# Fitting a minibinder to the surface of YhcF

The surface that this binder covered on YhcF, a GntR-family transcriptional regulator from the Terrabacteria group, was mostly helical, with loops and a strand alongside. It mixed small side chains, such as threonine, proline and alanine, with charged ones.

Target sequence: MILDFNSEKAIYLQLAEAIEDNVLKDIFEEESQIPSTTEMSVSFKINPATAGKGVNLLVDEGIIYKKRGVGMFVSVGAKEKILSKRKESFYEGFICALINEAEKLNITKSEIIKMIERGFDDECN

Starting minibinder, 90 residues: SMPRRTVRATVVYLDNKLNQIFLANQAGDWDRIEEVVEEVYEVLKGVDRGLAEEFLRRYRRIYREARSGPEFMDLMIPLFLDTEDFVESQ

Co-folded model of the target and the binder:
């Protein structure tokens, strides 16, 4: 897990995404315990409020849950929730950006479709 | 209600004070922790007296109940974030 302090993306969002990525990769299995907010603040050398905001985002979305006096755990169904959320945002995060850039370059819809087809064939050449 | 600029400044202040408590806790410096908590309490009284009293009540409970430095911080972080949420709602 690597945080980019030079990125435009807020550190607490990057932390939340890093935890989600570990869940998707089965590094953090569903129902398994994950590091505490304080442990993450120490490990990544980030402000504890920032670590807390990242954790709260995932708790609010039902990706992780807290057991009082024990720690934090990956929720059952977390992997599916993460995938669904990322698929729903795919259009706004990637497709809209693609279309906006294509318009600037005068790339037509049919040209874009051909590029996409080639991309699936060549693993993003 | 509070001006938006004052709300933002108060939230930044609270983030900074939580970080000071975090560093003091790593150093085992309980006198410093108490000093920072008292400073925060005084500032919160200027925002909302009920907020300030609830902050202090939760702090005292955390102090009595936490069993280790890491557990103390894991309880203090939500206290500060809940306090920030209240301030932002003003």
């Amino acid at each position: 897990m690597i945080l980019d302090f030079n990125s435009e993306k807020a550190i607490y969002l990057q932390l939340a995404e890093a935890i989600e990525d570990n869940v998707l990769k089965d590094i953090f299995e569903e129902e398994s315990q994950i590091p505490s907010t304080t442990e993450m603040s120490v490990s990544f050398k980030i402000n504890p409020a920032t670590a807390g905001k990242g954790v709260n985002l995932l708790v609010d979305e039902g990706i992780i849950y807290k057991k009082r006096g024990v720690g934090m755990f990956v929720s059952v169904g977390a992997k599916e929730k993460i995938l669904s959320k990322r698929k729903e945002s795919f259009y706004e995060g990637f497709i809209c950006a693609l279309i906006n850039e294509a318009e600037k370059l005068n790339i037509t819809k049919s040209e874009i479709i051909k590029m996409i087809e080639r991309g699936f064939d060549d693993e993003c050449n | 209600s509070m001006p938006r600029r004052t709300v933002r400044a108060t939230v930044v202040y609270l983030d900074n004070k939580l970080n000071q408590i975090f560093l003091a806790n790593q150093a085992g410096d309980w006198d410093r922790i108490e000093e920072v908590v008292e400073e925060v309490y005084e500032v919160l009284k200027g925002v909302d007296r009920g907020l300030a009293e609830e902050f202090l009540r939760r702090y005292r409970r955390i102090y009595r109940e936490a069993r280790s430095g890491p557990e103390f911080m894991d309880l203090m972080i939500p206290l500060f974030l809940d306090t920030e949420d209240f301030v932002e709602s003003q």

The binder lay against this surface with two helices. From helix 1, Asp15, Leu18, Asn19 and Phe22 gathered around the target's Pro48 and Ala49. From helix 4, Met73, Asp74 and Ile77 met the region around target Thr37 and Thr38, while Leu81 and Glu84 reached target Lys53.

Every structure and binding effect described here was computed, not measured. Each mutant was made from, and compared with, the best design up to that point, called the template.

Mutant 1. After D74Q, the binder was predicted to bind more loosely. Asp74, in helix 4, had hydrogen-bonded to the target's Ser36 and Thr38, including the Thr38 backbone. Glutamine is longer and uncharged, and probably could not reproduce that arrangement, although the mutant had no reliable placement on the target to confirm it.

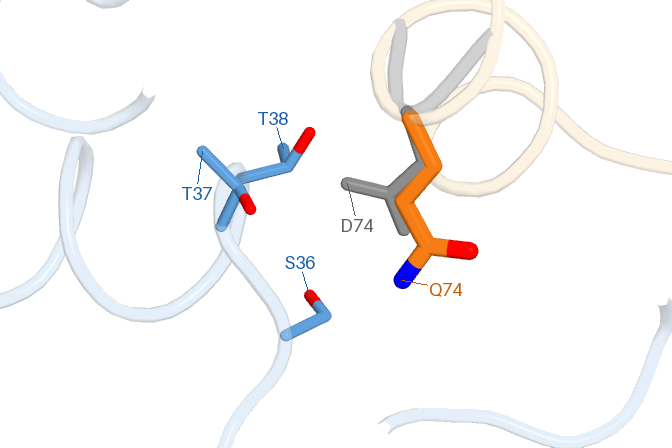
D74Q laid onto the template's pose near target Ser36, Thr37 and Thr38, with the old side chain gray, the new one orange and target residues blue. Dashes in these pictures mark polar contacts in a single prediction; the text follows the consensus of the predictions, so the two can differ.

Mutant 2. For binding to the target, M73T was predicted to be harmful. The binder's Met73 had rested against target Thr38, and with threonine there the complex could not be modelled with confidence. A short, branched side chain may be a poor substitute for methionine's flexible, nonpolar reach.

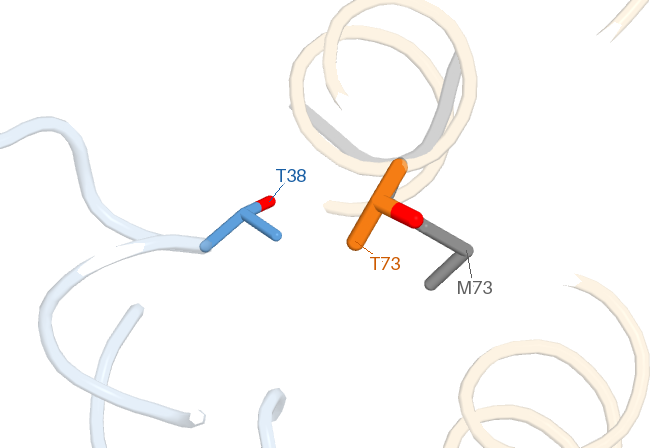
M73T superimposed on the template's pose, beside target Thr38.

Mutant 3. In the F22Y mutant, the modelled interaction with the target was weakened. Phe22, in helix 1, had nestled against the target's Ser41, Val42 and Pro48. Tyrosine adds only a hydroxyl, so room at the tip of the ring may be limited, but no dependable binding arrangement emerged to test that idea.

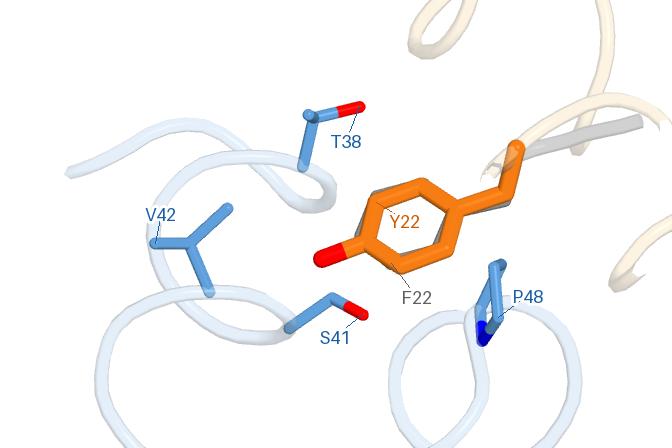
F22Y with target Thr38, Ser41, Val42 and Pro48.

Mutant 4. After P78D, the binder was expected to bind more tightly. Pro78 had only grazed target Lys66, whereas aspartate formed a salt bridge with it. Taking a proline out of helix 4 may also have steadied the helix. The gain came despite the loss of binder Asp74's hydrogen bond to target Ser36 and binder Glu84's salt bridge to target Lys53. This mutant became the template.

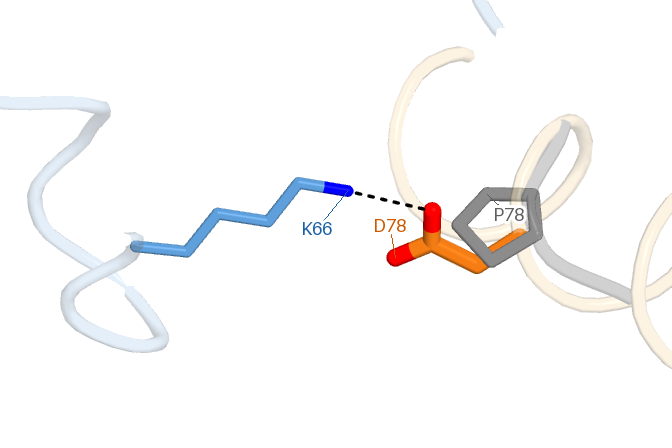
P78D beside target Lys66.

Mutant 5. For predicted binding, F22V was harmful. Valine still touched target Pro48 but fell short of Ser41 and Val42, suggesting that this position needs a longer side chain. Elsewhere, binder Asp78 gained a hydrogen bond to target Asn56, while the backbone of binder Asp74 lost its bond to target Thr38.

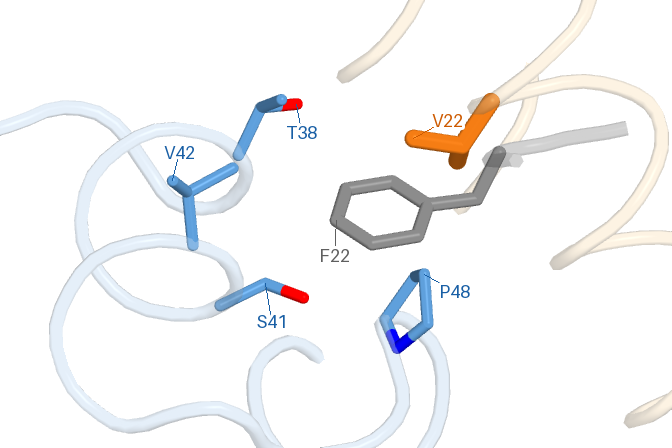
F22V with target Thr38, Ser41, Val42 and Pro48.

Mutant 6. In the P70I mutant, the computed interaction was greatly strengthened. Pro70, early in helix 4, had made only glancing contact with target Thr38. Isoleucine instead lay against target Glu39, plausibly using the carbon portion of that side chain as a packing surface. P70I joined P78D in the template.

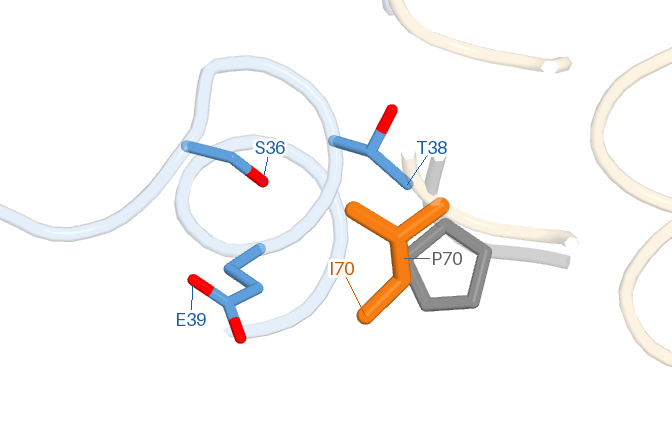
P70I with target Ser36, Thr38 and Glu39.

Mutant 7. After L18R/F22I, the binder was predicted to bind far more loosely. Leu18 had covered the target's Pro48 and Ala49, next to the patch held by binder Phe22, and the mutant found no convincing position on the target. Arginine may have put a charge on a nonpolar surface, and isoleucine may have lacked reach, but their effects could not be separated.

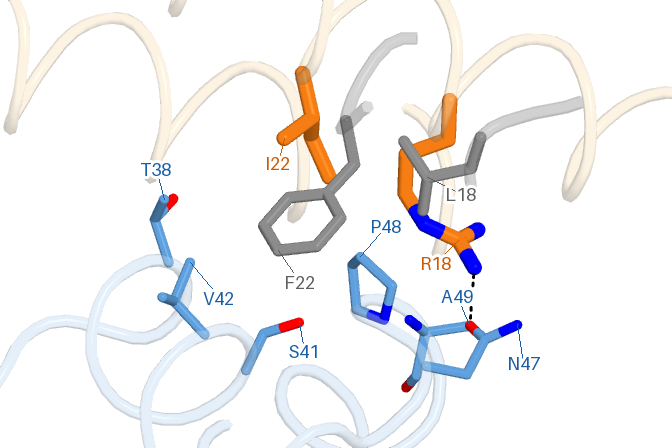
L18R/F22I with target Thr38, Ser41, Val42, Asn47, Pro48 and Ala49.

Mutant 8. For binding to the target, M73E was predicted to be very harmful. Glutamate kept little of methionine's contact with target Thr38. Other contacts went too: binder Phe22 came away from target Ser41 and Val42, and binder Ile70 from target Glu39. A carboxylate in this packed position probably unsettled its whole neighbourhood.

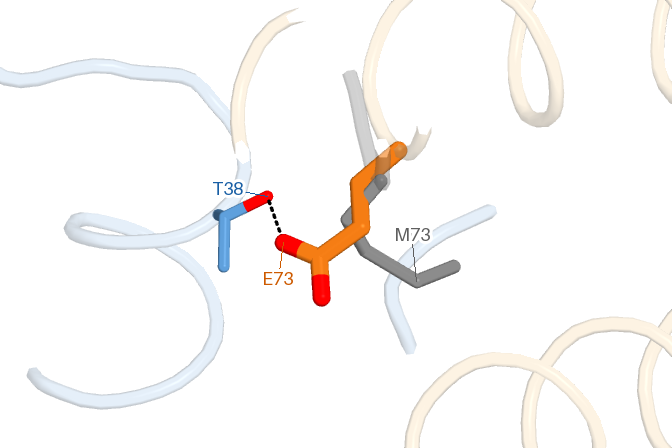
M73E beside target Thr38.

Mutant 9. In the E71Q mutant, the modelled interaction was preserved. Glutamate and glutamine alike merely brushed target Gly69 from helix 4. Binder Asp74 recovered its hydrogen bond to target Ser36, while binder Glu65 lost a salt bridge with target Arg68, changes that may have offset each other. The template stayed as it was.

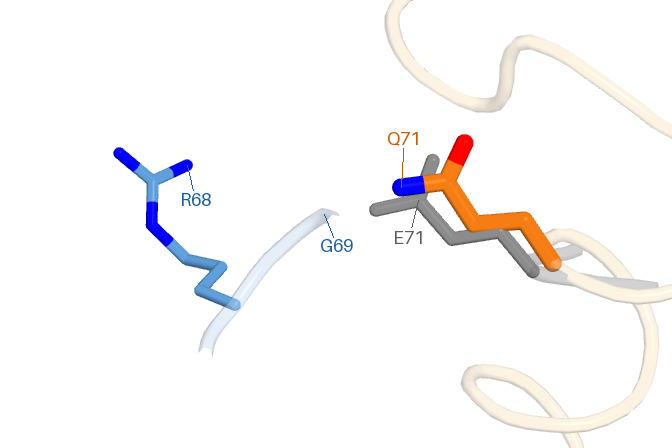
E71Q with target Arg68 and Gly69.

Mutant 10. After D74E, the binder was expected to bind much more loosely. Glutamate still hydrogen-bonded to target Thr38 and now engaged Thr37 too, and the backbone of binder Asp15 gained a bond to target Asn47. However, position 74's own backbone bond to Thr38 disappeared, along with binder Ile70's contact with target Glu39 and binder Glu65's bridge to target Arg68. The extra methylene may have nudged helix 4 out of place.

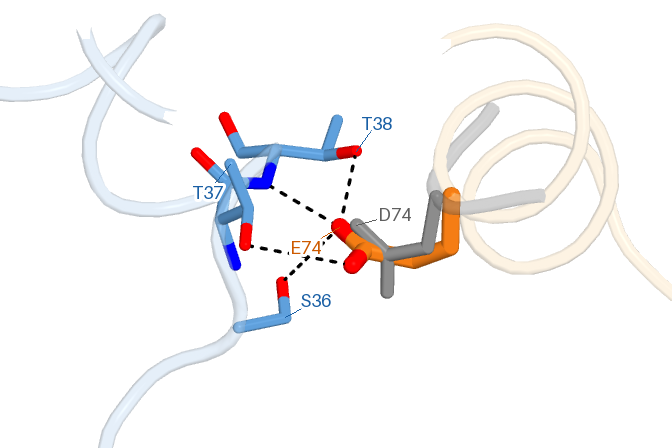
D74E with target Ser36, Thr37 and Thr38.

Mutant 11. For predicted binding, R8E was inconsequential. Neither residue at this helix 1 position made lasting contact with the target, which probably explains why even a charge reversal was tolerated. Binder Asp74 regained its bond to target Ser36 without evident benefit, and the mutation was not kept.

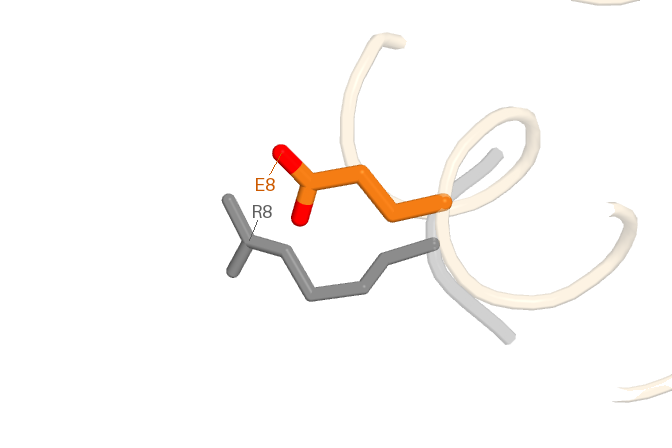
R8E, with no target residue near enough to be drawn.

Mutant 12. In the D74P mutant, the computed interaction was severely weakened. No trustworthy model of the complex resulted. Proline has neither aspartate's carboxylate nor a backbone NH, so it presumably could not sustain the hydrogen bonds to target Thr38, and it may have distorted helix 4 as well.

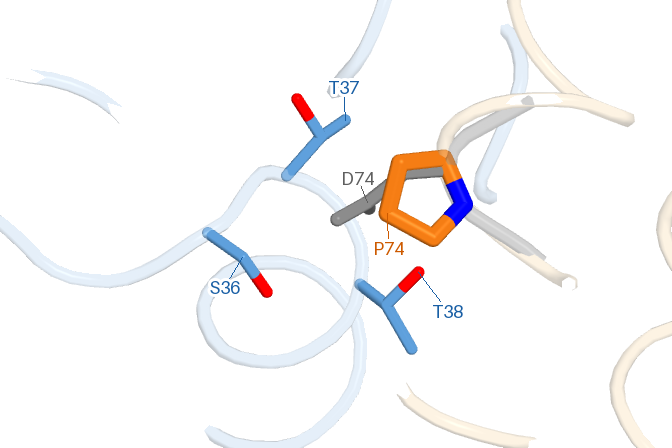
D74P laid onto the template's pose, with target Ser36, Thr37 and Thr38.

Mutant 13. After N19F/D74E, the binder was predicted to bind more loosely. In helix 1, Asn19 had touched target Pro48, and phenylalanine extended that contact to Asn47, which also gained a bond from the backbone of binder Asp15. Glu74 again engaged target Thr37 and Thr38 while losing its own backbone bond. The setback was smaller than with D74E alone and binder Ile70 stayed on target Glu39, so Phe19 may have partly compensated.

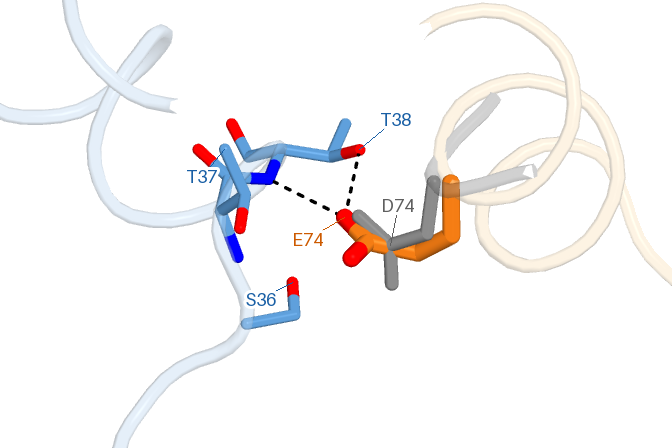
The D74E mutation of this pair, with target Ser36, Thr37 and Thr38.

Mutant 14. For binding to the target, N19Q/M73D was computed to be harmful. Gln19 traded contact with target Pro48 for a hydrogen bond to Asn47. Asp73 still lay against target Thr38, but binder Ile70 parted from target Glu39. That echo of M73E casts suspicion on the acid at position 73, although neither mutation was tried alone.

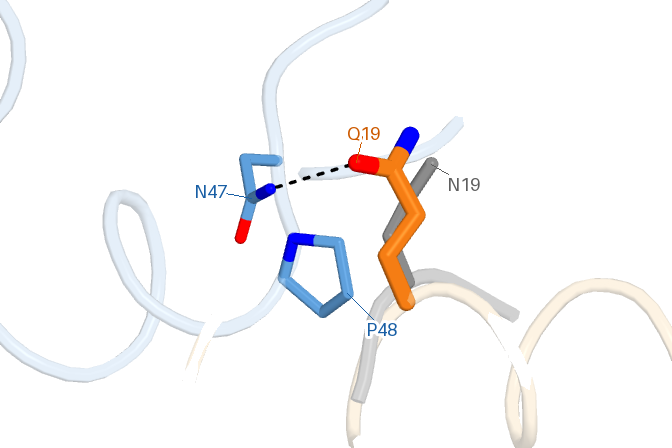
The N19Q mutation of this pair, with target Asn47 and Pro48.

Mutant 15. In the F22E mutant, the predicted interaction was preserved. Glutamate stayed against the target's Val42 and Pro48 and hydrogen-bonded to Ser41. Binder Gln26 also settled onto Val42, and the backbone of binder Asp15 bonded to target Asn47. Spanning this patch apparently mattered more than having an aromatic ring. With no clear gain, the template kept Phe22.

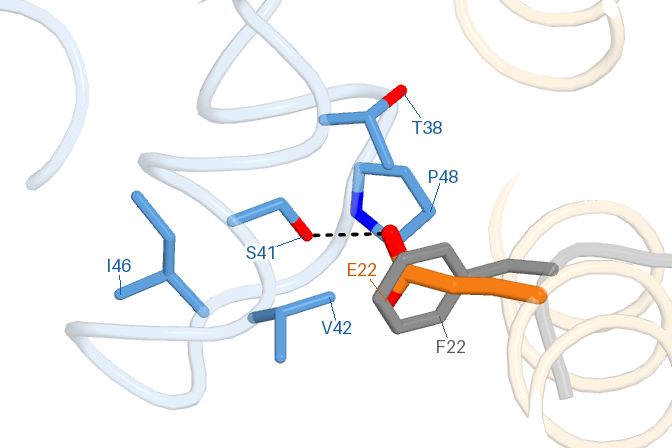
F22E with target Thr38, Ser41, Val42, Ile46 and Pro48.

Mutant 16. After R67K, the binder was expected to bind as before. Arg67, in a binder loop, had only skimmed target Gly69, and lysine made no persistent contact. The swap kept the charge and gave up very little, and it was not carried forward.

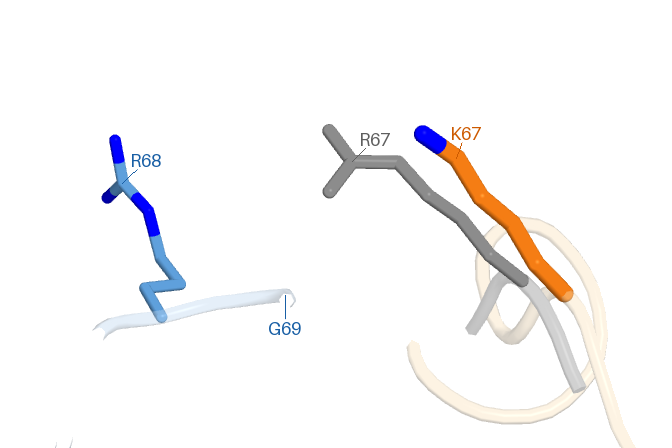
R67K with target Arg68 and Gly69.

Mutant 17. For predicted binding, E71Q/L75E was beneficial. Leu75, in helix 4, had had no stable partner on the target, but glutamate lay along target Arg68 and formed a salt bridge with it. Gln71 now rested on target Gly69, and binder Glu65 added packing against Arg68. Since E71Q alone had changed little on the same template, the gain likely came from L75E, possibly with help from Gln71. Both mutations entered the template.

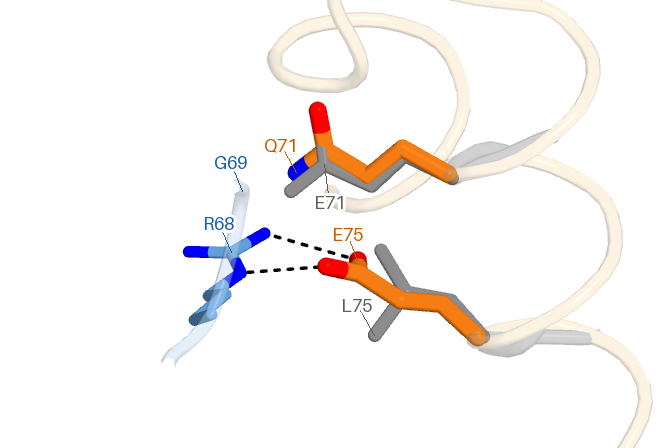
E71Q/L75E with target Arg68 and Gly69.

Mutant 18. In the D78T mutant, the modelled interaction was weakened. Threonine gave up the salt bridge with target Lys66 and scarcely reached that residue, and binder Glu65 lost its packing against target Arg68. A salt bridge from binder Asp15 to target Lys53 and a hydrogen bond from binder Asp74 to target Ser36 did not make up the difference. This suggests that P78D had helped at least partly through its charge.

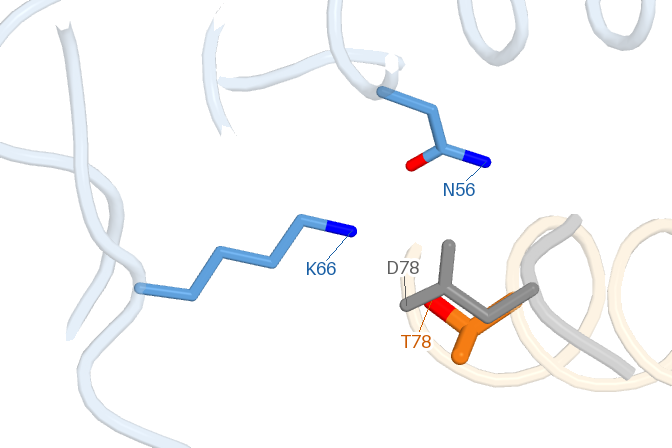
D78T with target Asn56 and Lys66.

The best design overall was mutant 17, which carried P70I/E71Q/L75E/P78D, all in helix 4. It was predicted to bind far better than the starting design, and its interface was modelled with confidence.

Final sequence: SMPRRTVRATVVYLDNKLNQIFLANQAGDWDRIEEVVEEVYEVLKGVDRGLAEEFLRRYRRIYREARSGIQFMDEMIDLFLDTEDFVESQ

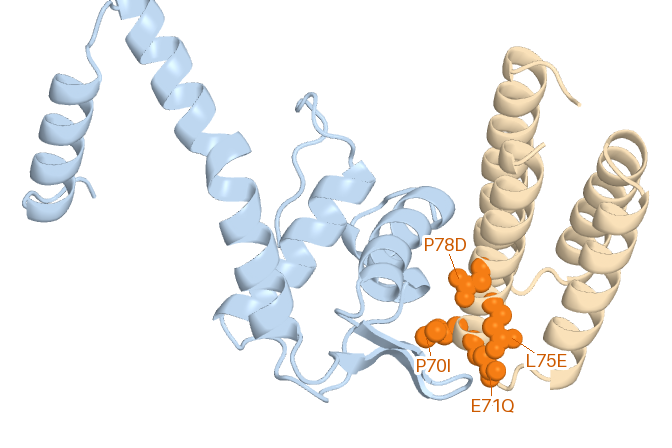
The whole final complex, with the target pale blue, the binder pale orange and the side chains that differ from the start as orange spheres.

The predictions favored a binder that held the target's Thr38 region with a precise fit. Binder position 74 wanted aspartate for its hydrogen bonds, and glutamine, glutamate and proline all fell short. Methionine was the best residue tried at position 73, and isoleucine at 70 extended the packing to target Glu39.

Around the target's Pro48 and Ala49, the models placed the binder's nonpolar Leu18, Ile77 and Leu81, along with Asp15 and Asn19, though none of these was mutated on its own. Position 22 appeared to need a side chain that spanned target Ser41, Val42 and Pro48, as phenylalanine and glutamate both did. At the target's basic edge, the predictions favored acids on the binder: Asp78 facing Lys66, and Glu75, alongside Glu65, facing Arg68.

The changes to avoid, by these predictions, were replacing Asp74, putting threonine or an acid at 73, using valine or tyrosine at 22, and removing the charge at 78. The swaps at peripheral positions 8 and 67 offered little, and a new hydrogen bond was no guarantee of better predicted binding when packing was lost elsewhere.